Side-chain swaps in a minibinder for a DUF3565 protein

The target is a DUF3565 domain-containing protein from Gammaproteobacteria, possibly a single domain of it.

Target sequence: MDRKILGLHKDGEGDWVAELECFHDQHVRHNPPFFNRSWTTTDKGRESMLGQPIECGRCLQLEWPEGLESLRCTPRFDENSIPRGLQKDHSTKAGVWGLIHVVSGQLRYVCQTPVEREMLLDADSKGIIPPACSTMLRLRVMFVSTWNFLRGLASN

Starting binder sequence: QRIRRKPIPTIFISLDKDYALYVTKVYLAGVMKRKKIEDVTINVEPIIRGDGKLYFKVILNFIEIIYDN

Predicted complex (target, then binder):
Amino acid sequence: MDRKILGLHKDGEGDWVAELECFHDQHVRHNPPFFNRSWTTTDKGRESMLGQPIECGRCLQLEWPEGLESLRCTPRFDENSIPRGLQKDHSTKAGVWGLIHVVSGQLRYVCQTPVEREMLLDADSKGIIPPACSTMLRLRVMFVSTWNFLRGLASN
Amino acid sequence: QRIRRKPIPTIFISLDKDYALYVTKVYLAGVMKRKKIEDVTINVEPIIRGDGKLYFKVILNFIEIIYDN
């Protein structure tokens, strides 16, 4: 998944780290011939890359970012009460993560970005929705679920 | 205690087989960082979907090992 760079900082080893719109951090090394990112070596180069996309491997891994703050949590929904907006072509806003908690039963969910991924959720598994990921549900079984929508804390 | 659990398979579907395999391997690397797993298999099945196009279904299976203390 491509994510915009919102900031850059050095870590304790002196390596540059890109702060991404998904609230993941990614190391961005200039180590030719293996990693050729000469833009990291100058202030002007780094400033020019703000707002530009890079691939986030942690989003592909469905890795939960640290420090997300809940925006809202839905009431419980079953197969009869779940809103149509959550069933098909649902996408969170940029920077907003989703978390599906299945209370009972089973919920089949499909994330369509960057490739279609199908998962069957139950009480022992949570559905992670990365920001701006298009999702749908395949409602074939009875279930009860709650949904939480979260974002990272503002920088102070 | 060592408990073996077989999660329901994770399935990746794309028109682009190589990209689906890449995403599957990245996802698997993430699982391996967080869980003890064994018996990993990745299988690719060609499928024709309702639009008449050939897709590649990548099926990731593994056994999760849970230590009961």

All structures here are models, and every effect on binding is predicted from them rather than measured.

The first variant, I13T/R34K, is predicted to bind about as tightly as the starting binder, which remains the parent sequence. On the binder's first strand, Thr13 keeps the backbone hydrogen bond to target Glu116 but loses the packing that the larger isoleucine supplied. On the binder's first helix, Lys34 hydrogen-bonds to the backbone of target Leu62, where arginine reached that of Gln61. Both swaps preserve the main polar interaction, which may be why so little changes.

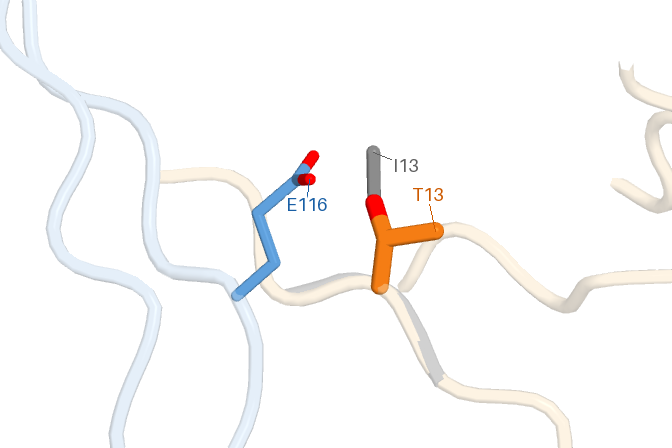
I13T beside target Glu116, with the old side chain in gray, the new one in orange and the target in blue. Throughout, dashed lines are the polar contacts of just the one model drawn; the text counts only contacts that most of the models share.

With V23L/R49E, predicted affinity is far lower, and the model finds no reliable placement for the binder. In the parent sequence, Val23 on the helix rests against target Val115, while Arg49 on the second strand forms a salt bridge with target Glu116. Glutamate would turn that attraction into repulsion, a plausible cause, although this pair alone cannot separate it from the leucine.

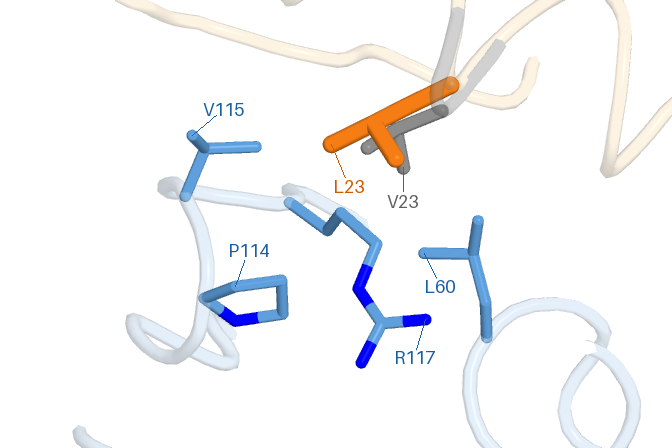
V23L among target Leu60, Pro114, Val115 and Arg117.

T10Y/V23T is predicted to bind much more weakly, with no trustworthy bound structure. The binder's Thr10, on the first strand, lies against target Arg117, and tyrosine may be too bulky there. Threonine at 23 keeps valine's shape but brings a hydroxyl to the nonpolar surface of target Val115. Either could be responsible.

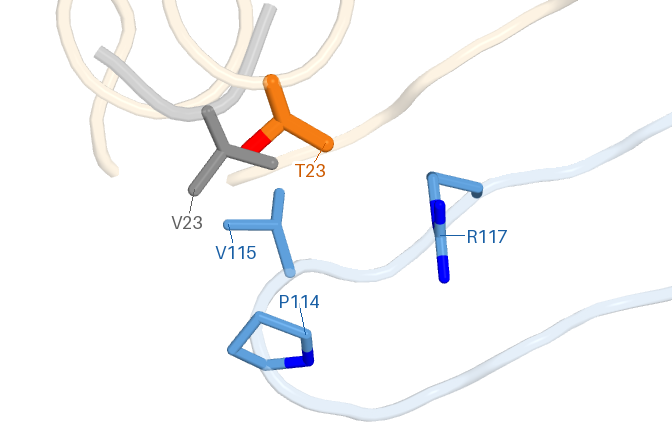
V23T near target Pro114, Val115 and Arg117.

For I11V/F12D, predicted affinity falls steeply and the docking becomes uncertain. The binder's Ile11 hydrogen-bonds to target Glu118 through its backbone, which valine should also manage. Its neighbour Phe12 covers target Val115 and Arg117, so replacing that ring with a small, charged aspartate is the likelier source of trouble.

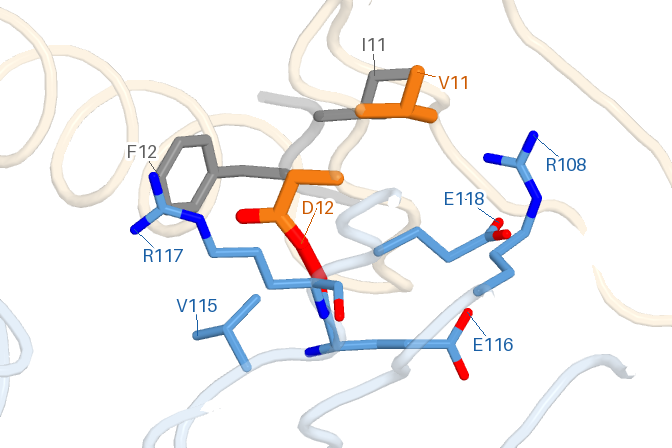
I11V/F12D alongside the target stretch from Val115 to Glu118, with Arg108.

V23W/V26L gives a binder predicted to bind far more weakly. Its Trp23 spreads beyond target Val115 to Leu60 and Pro114. Leu26, a helical turn along, still touches target Leu60 and Gln61 but lacks the parent's backbone hydrogen bond to Gln61. The binder's Arg5 picks up target Asp124, yet its Ser14 leaves target Val115, Tyr19 leaves target Pro114, and Tyr22 loses its hydrogen bond to target Glu55. The added bulk seems to displace the helix, so more contact at one position need not help the whole interface.

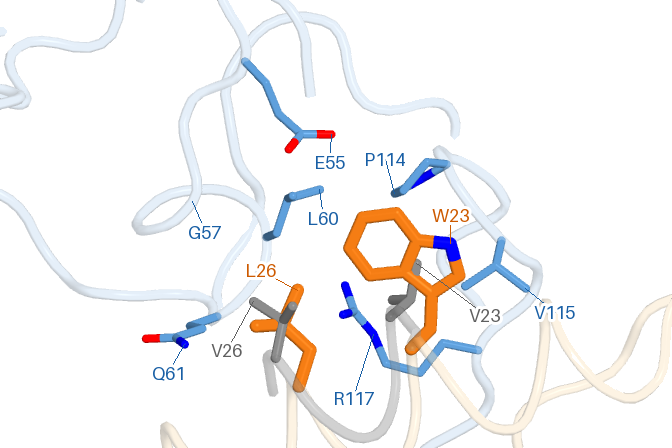
V23W/V26L facing target Leu60, Gln61, Pro114 and Val115.

T10V/I13T is predicted to bind more tightly and becomes the parent sequence. The binder's Val10 keeps the contact with target Arg117 and adds target Met119. Thr13 again holds the backbone bond to target Glu116 without isoleucine's packing, and the binder's Tyr27 slips away from target Gln61. Since I13T was part of a neutral pair earlier, valine is the more probable contributor: it exchanges a hydroxyl for a methyl, which suits methionine and the aliphatic stem of arginine.

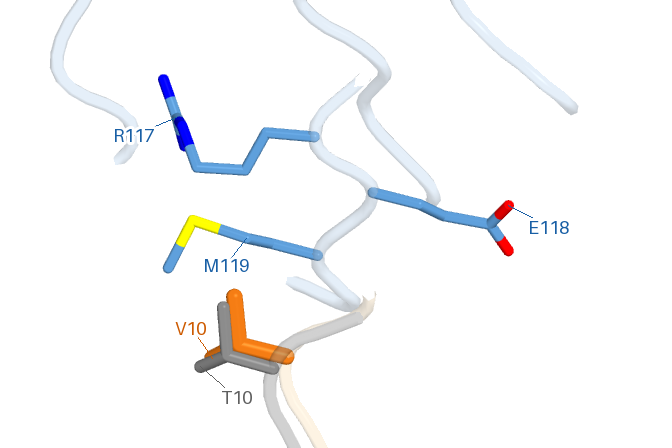
T10V beside target Arg117, Glu118 and Met119.

Predicted affinity is much lower for V23R/R49L, which has no dependable bound arrangement. Arginine brings a long, charged side chain to the binder's nonpolar contact with target Val115, and leucine cannot make the salt bridge to target Glu116. Removing binder Arg49's nearness to the like-charged target Arg138 evidently does not compensate.

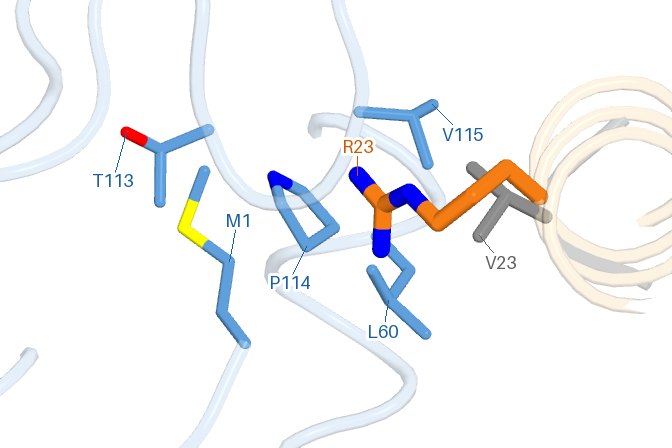
V23R laid onto the parent's pose, near target Leu60, Pro114 and Val115.

The variant S14A/Y27Q is predicted to bind much more weakly. On the binder's strand, Ala14 touches target Val115 just as serine did. On the helix, Tyr27 lay against target Leu62, whereas glutamine only grazes that residue and its surroundings. The binder's Tyr22 and Val23 gain contact with target Leu60, but its Val10 loses target Arg117. The missing aromatic surface is the more visible defect, though the serine hydroxyl may also matter.

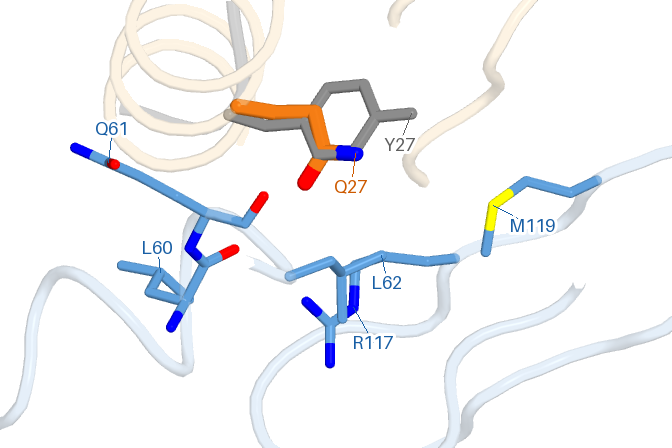
Y27Q among target Leu60, Gln61, Leu62, Arg117 and Met119.

V10K/R49H brings a large drop in predicted affinity, and the model cannot settle on a complex. Lysine puts a positive charge where the binder's Val10 met target Arg117 and Met119. Histidine is shorter than arginine and mostly uncharged, making it a poor salt-bridge partner for target Glu116.

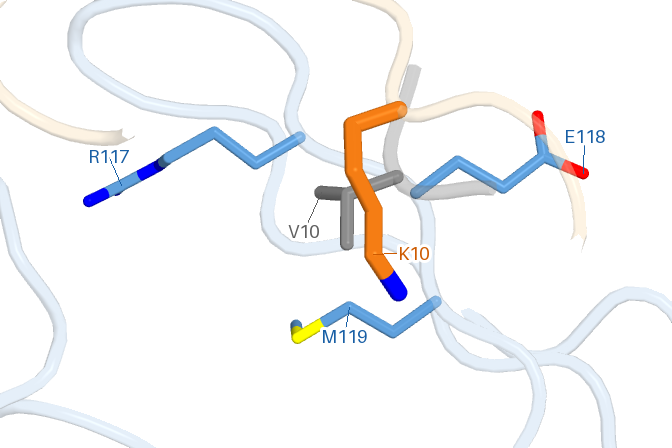
V10K next to target Arg117, Glu118 and Met119.

G30E/R49W is also predicted to bind far more weakly, without a credible placement. The binder's Gly30, on the helix, only brushes target Gln61, and there may be little room for a side chain. Tryptophan at 49 removes the charge pairing with target Glu116. Each replacement of Arg49 so far accompanies a severe predicted loss, which points to that salt bridge, although every one comes with a second swap.

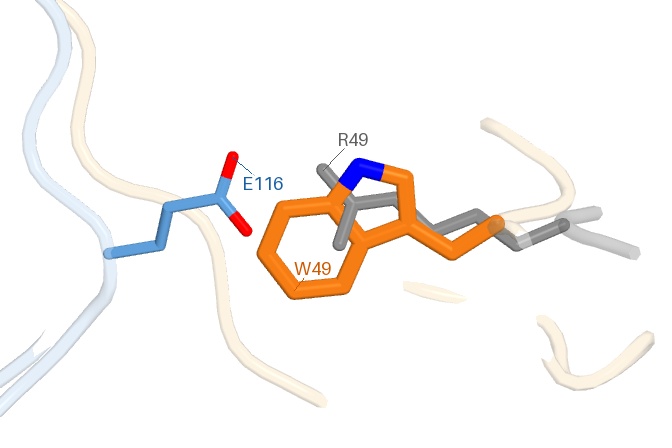
R49W laid onto the parent's pose, by target Glu116.

With T13N/K33Q, predicted affinity is far lower. The binder's Asn13 looks well placed, keeping the backbone bond to target Glu116 and adding a further hydrogen bond and some packing there. On the helix, however, Lys33 had a hydrogen bond to target Gln61 and a salt bridge to target Glu63, and glutamine retains only a faint touch on Gln61. Binder Ser14 also leaves target Val115. The lost lysine interactions could outweigh the gain, or asparagine may be less suited to a strand than threonine.

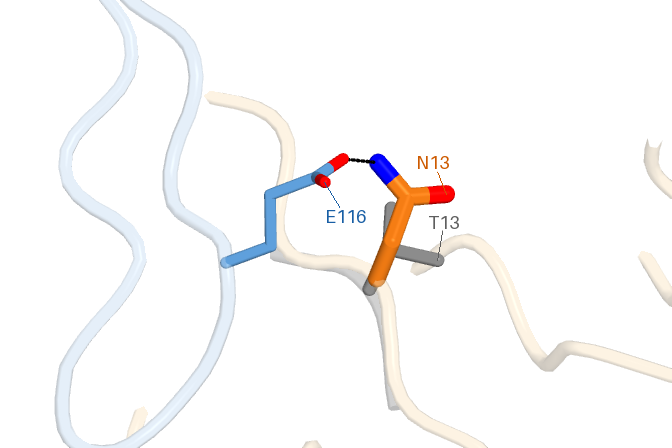
T13N against target Glu116.

R5W/F12I is predicted to bind more weakly. Early in the binder's first strand, Arg5 rests on target Asp124, while tryptophan finds no lasting partner. Ile12 still reaches target Val115 and Arg117, but the binder's Val10 and Ser14 lose their respective contacts with those two residues' strand, at Arg117 and Val115, and its Arg34 lets go of the target Gln61 backbone. Isoleucine may be an imperfect stand-in for the flat ring, and losing a positive charge near an aspartate could add to the cost.

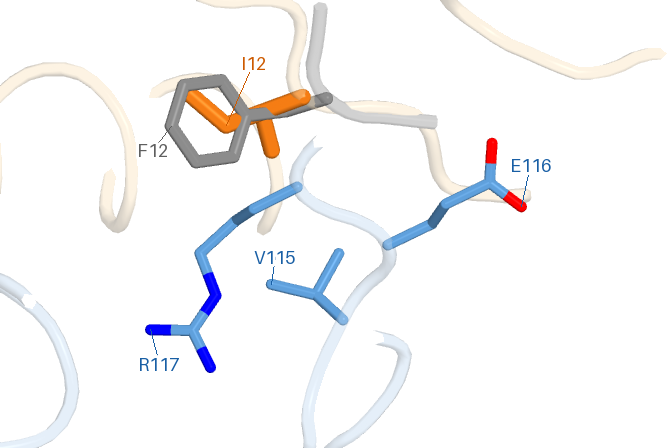
F12I over target Val115, Glu116 and Arg117.

For P9E/K25D, predicted affinity is higher, and this variant becomes the parent sequence. Neither new residue makes a firm contact. On the binder's strand, Glu9 skims target Glu118, Met119 and Leu120, where proline skimmed only Glu118, and position 25 on the helix has no steady partner before or after. The changes appear nearby: binder Arg4 forms a salt bridge with target Asp124, and binder Lys6 pairs with target Asp122 while leaning on Asp124. Binder Ile8 gives up target Leu120. Removing proline may let the start of the strand lie differently, but the contribution of Asp25 is unresolved.

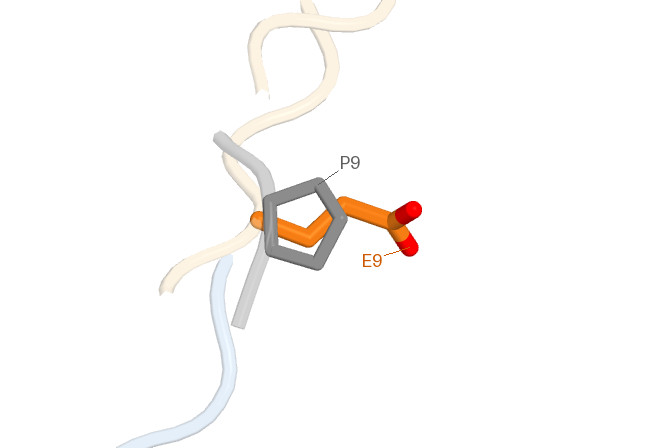
P9E, with no target residue close enough to be drawn.

V23L/A29V leaves predicted affinity essentially unchanged, so the parent sequence stays. The binder's Leu23 keeps valine's contacts with target Pro114 and Val115 and adds Leu60, while Val29 on the helix brushes target Gln61 as lightly as alanine did. Leucine therefore fits in this background, which strengthens the suspicion that R49E drove the earlier V23L/R49E result.

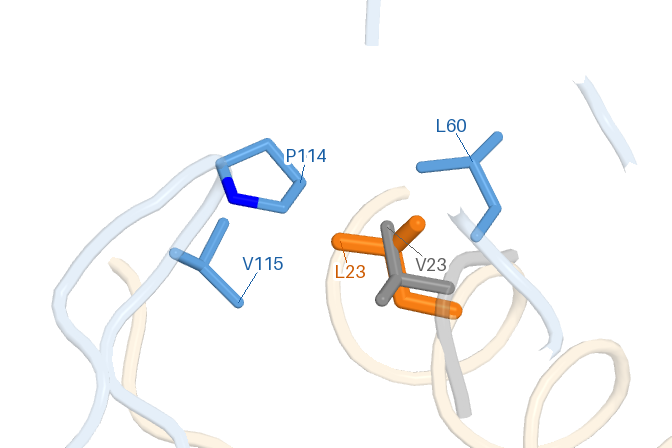
V23L against target Leu60, Pro114 and Val115.

Y19E/A20V is predicted to bind far more weakly, and its position on the target is uncertain. The binder's Tyr19 covers target Pro114 and Val115, a nonpolar patch that offers glutamate no charged partner. Ala20 has no steady target contact, but a beta-branched valine could disturb the helix or its fit within the binder.

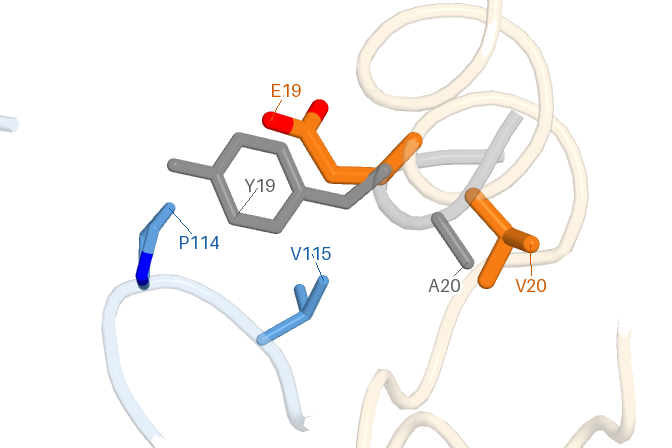
Y19E/A20V laid onto the parent's pose, near target Pro114 and Val115.

Y19E/F62Y is predicted to bind about as well as the parent sequence and is not carried forward. The binder's Glu19 keeps target Val115 but loses Pro114, and its Phe12 and Ser14 both lose Val115. Position 62, on the third strand, has no consistent target contact with either ring. The contacts do not explain why these losses cost so little. Still, glutamate at 19 can be tolerated, which shifts suspicion in the previous variant to A20V or the combination.

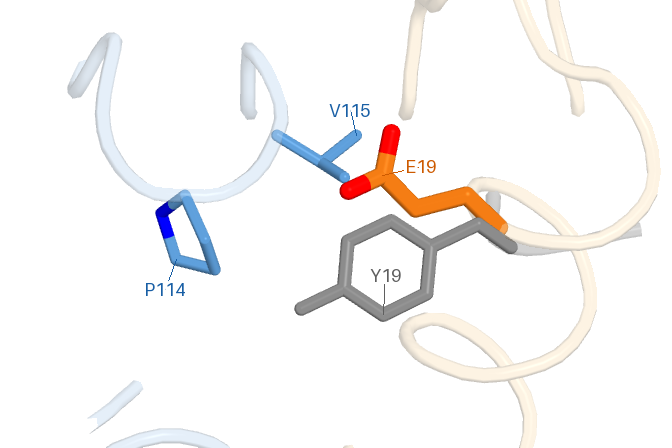
Y19E beside target Pro114 and Val115.

K6E/R34E lowers predicted affinity. The binder's Glu6 still touches target Asp124, but the salt bridge to target Asp122 gives way to like charges facing both aspartates. Binder Glu34 loses arginine's hydrogen bond to the target Gln61 backbone and only grazes target Glu63 and Trp64. Both swaps put negative charge near acidic residues, so repulsion is a reasonable explanation.

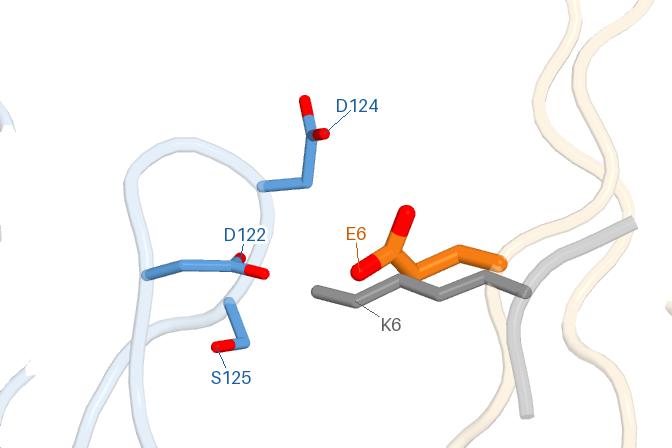
K6E near target Asp122, Asp124 and Ser125.

K6N/I11V makes no appreciable difference to predicted affinity, and the parent sequence is kept. The binder's Asn6 gives up the salt bridge to target Asp122 and has only slight contact with Asp124, suggesting that this bridge is dispensable. Binder Val11 preserves the backbone bond to target Glu118, which supports F12D as the damaging half of I11V/F12D.

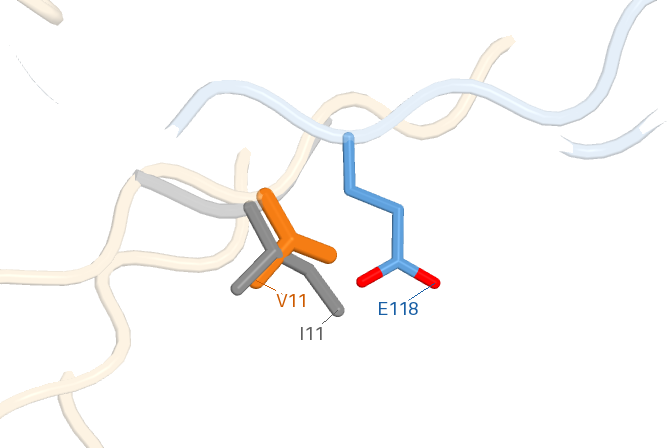
I11V alongside target Glu118.

The best design carries P9E/T10V/I13T/K25D. It has a confidently modelled interface and is predicted to bind far more tightly than the starting binder.

Final binder sequence: QRIRRKPIEVIFTSLDKDYALYVTDVYLAGVMKRKKIEDVTINVEPIIRGDGKLYFKVILNFIEIIYDN

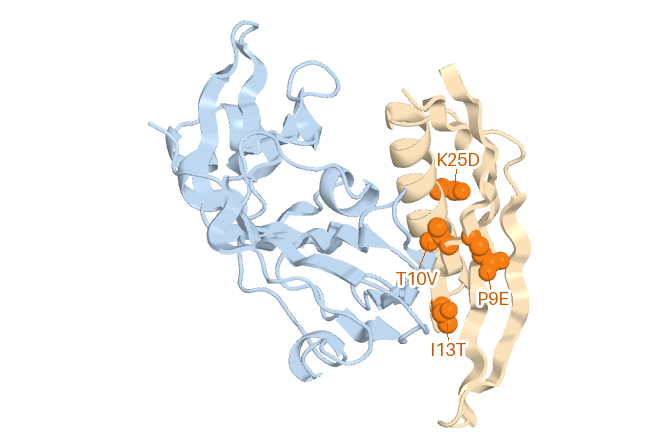
The final complex, with the target in pale blue, the binder in pale orange and the side chains that differ from the start as orange spheres.

The predictions favor a binder strand that pairs its backbone with target Glu116 and Glu118 through positions 13 and 11, where threonine or isoleucine, and isoleucine or valine, respectively, serve. They favor valine at binder position 10 against target Arg117 and Met119, phenylalanine at 12 over target Val115 and Arg117, and glutamate at 9 together with aspartate at 25.

On the binder's helix, the preference is for valine or leucine at 23 by target Pro114 and Val115, valine at 26 against target Leu60 and Gln61, and tyrosine at 27 against target Leu62 and Arg117. Tyrosine at 19 appears replaceable. Positive side chains are favored at the edges: binder Arg49 for target Glu116 above all, with Lys33 and arginine or lysine at 34 near target Gln61. Binder Arg4 and Lys6 meet target Asp124 and Asp122, though asparagine at 6 is tolerated.

Because the swaps came in pairs, what to avoid is inferred. The predictions disfavor replacing binder Arg49, putting very bulky or polar side chains at 23, placing charge at 10 or 12, giving up the ring at 27, and turning acidic residues toward the target's own from 6 and 34.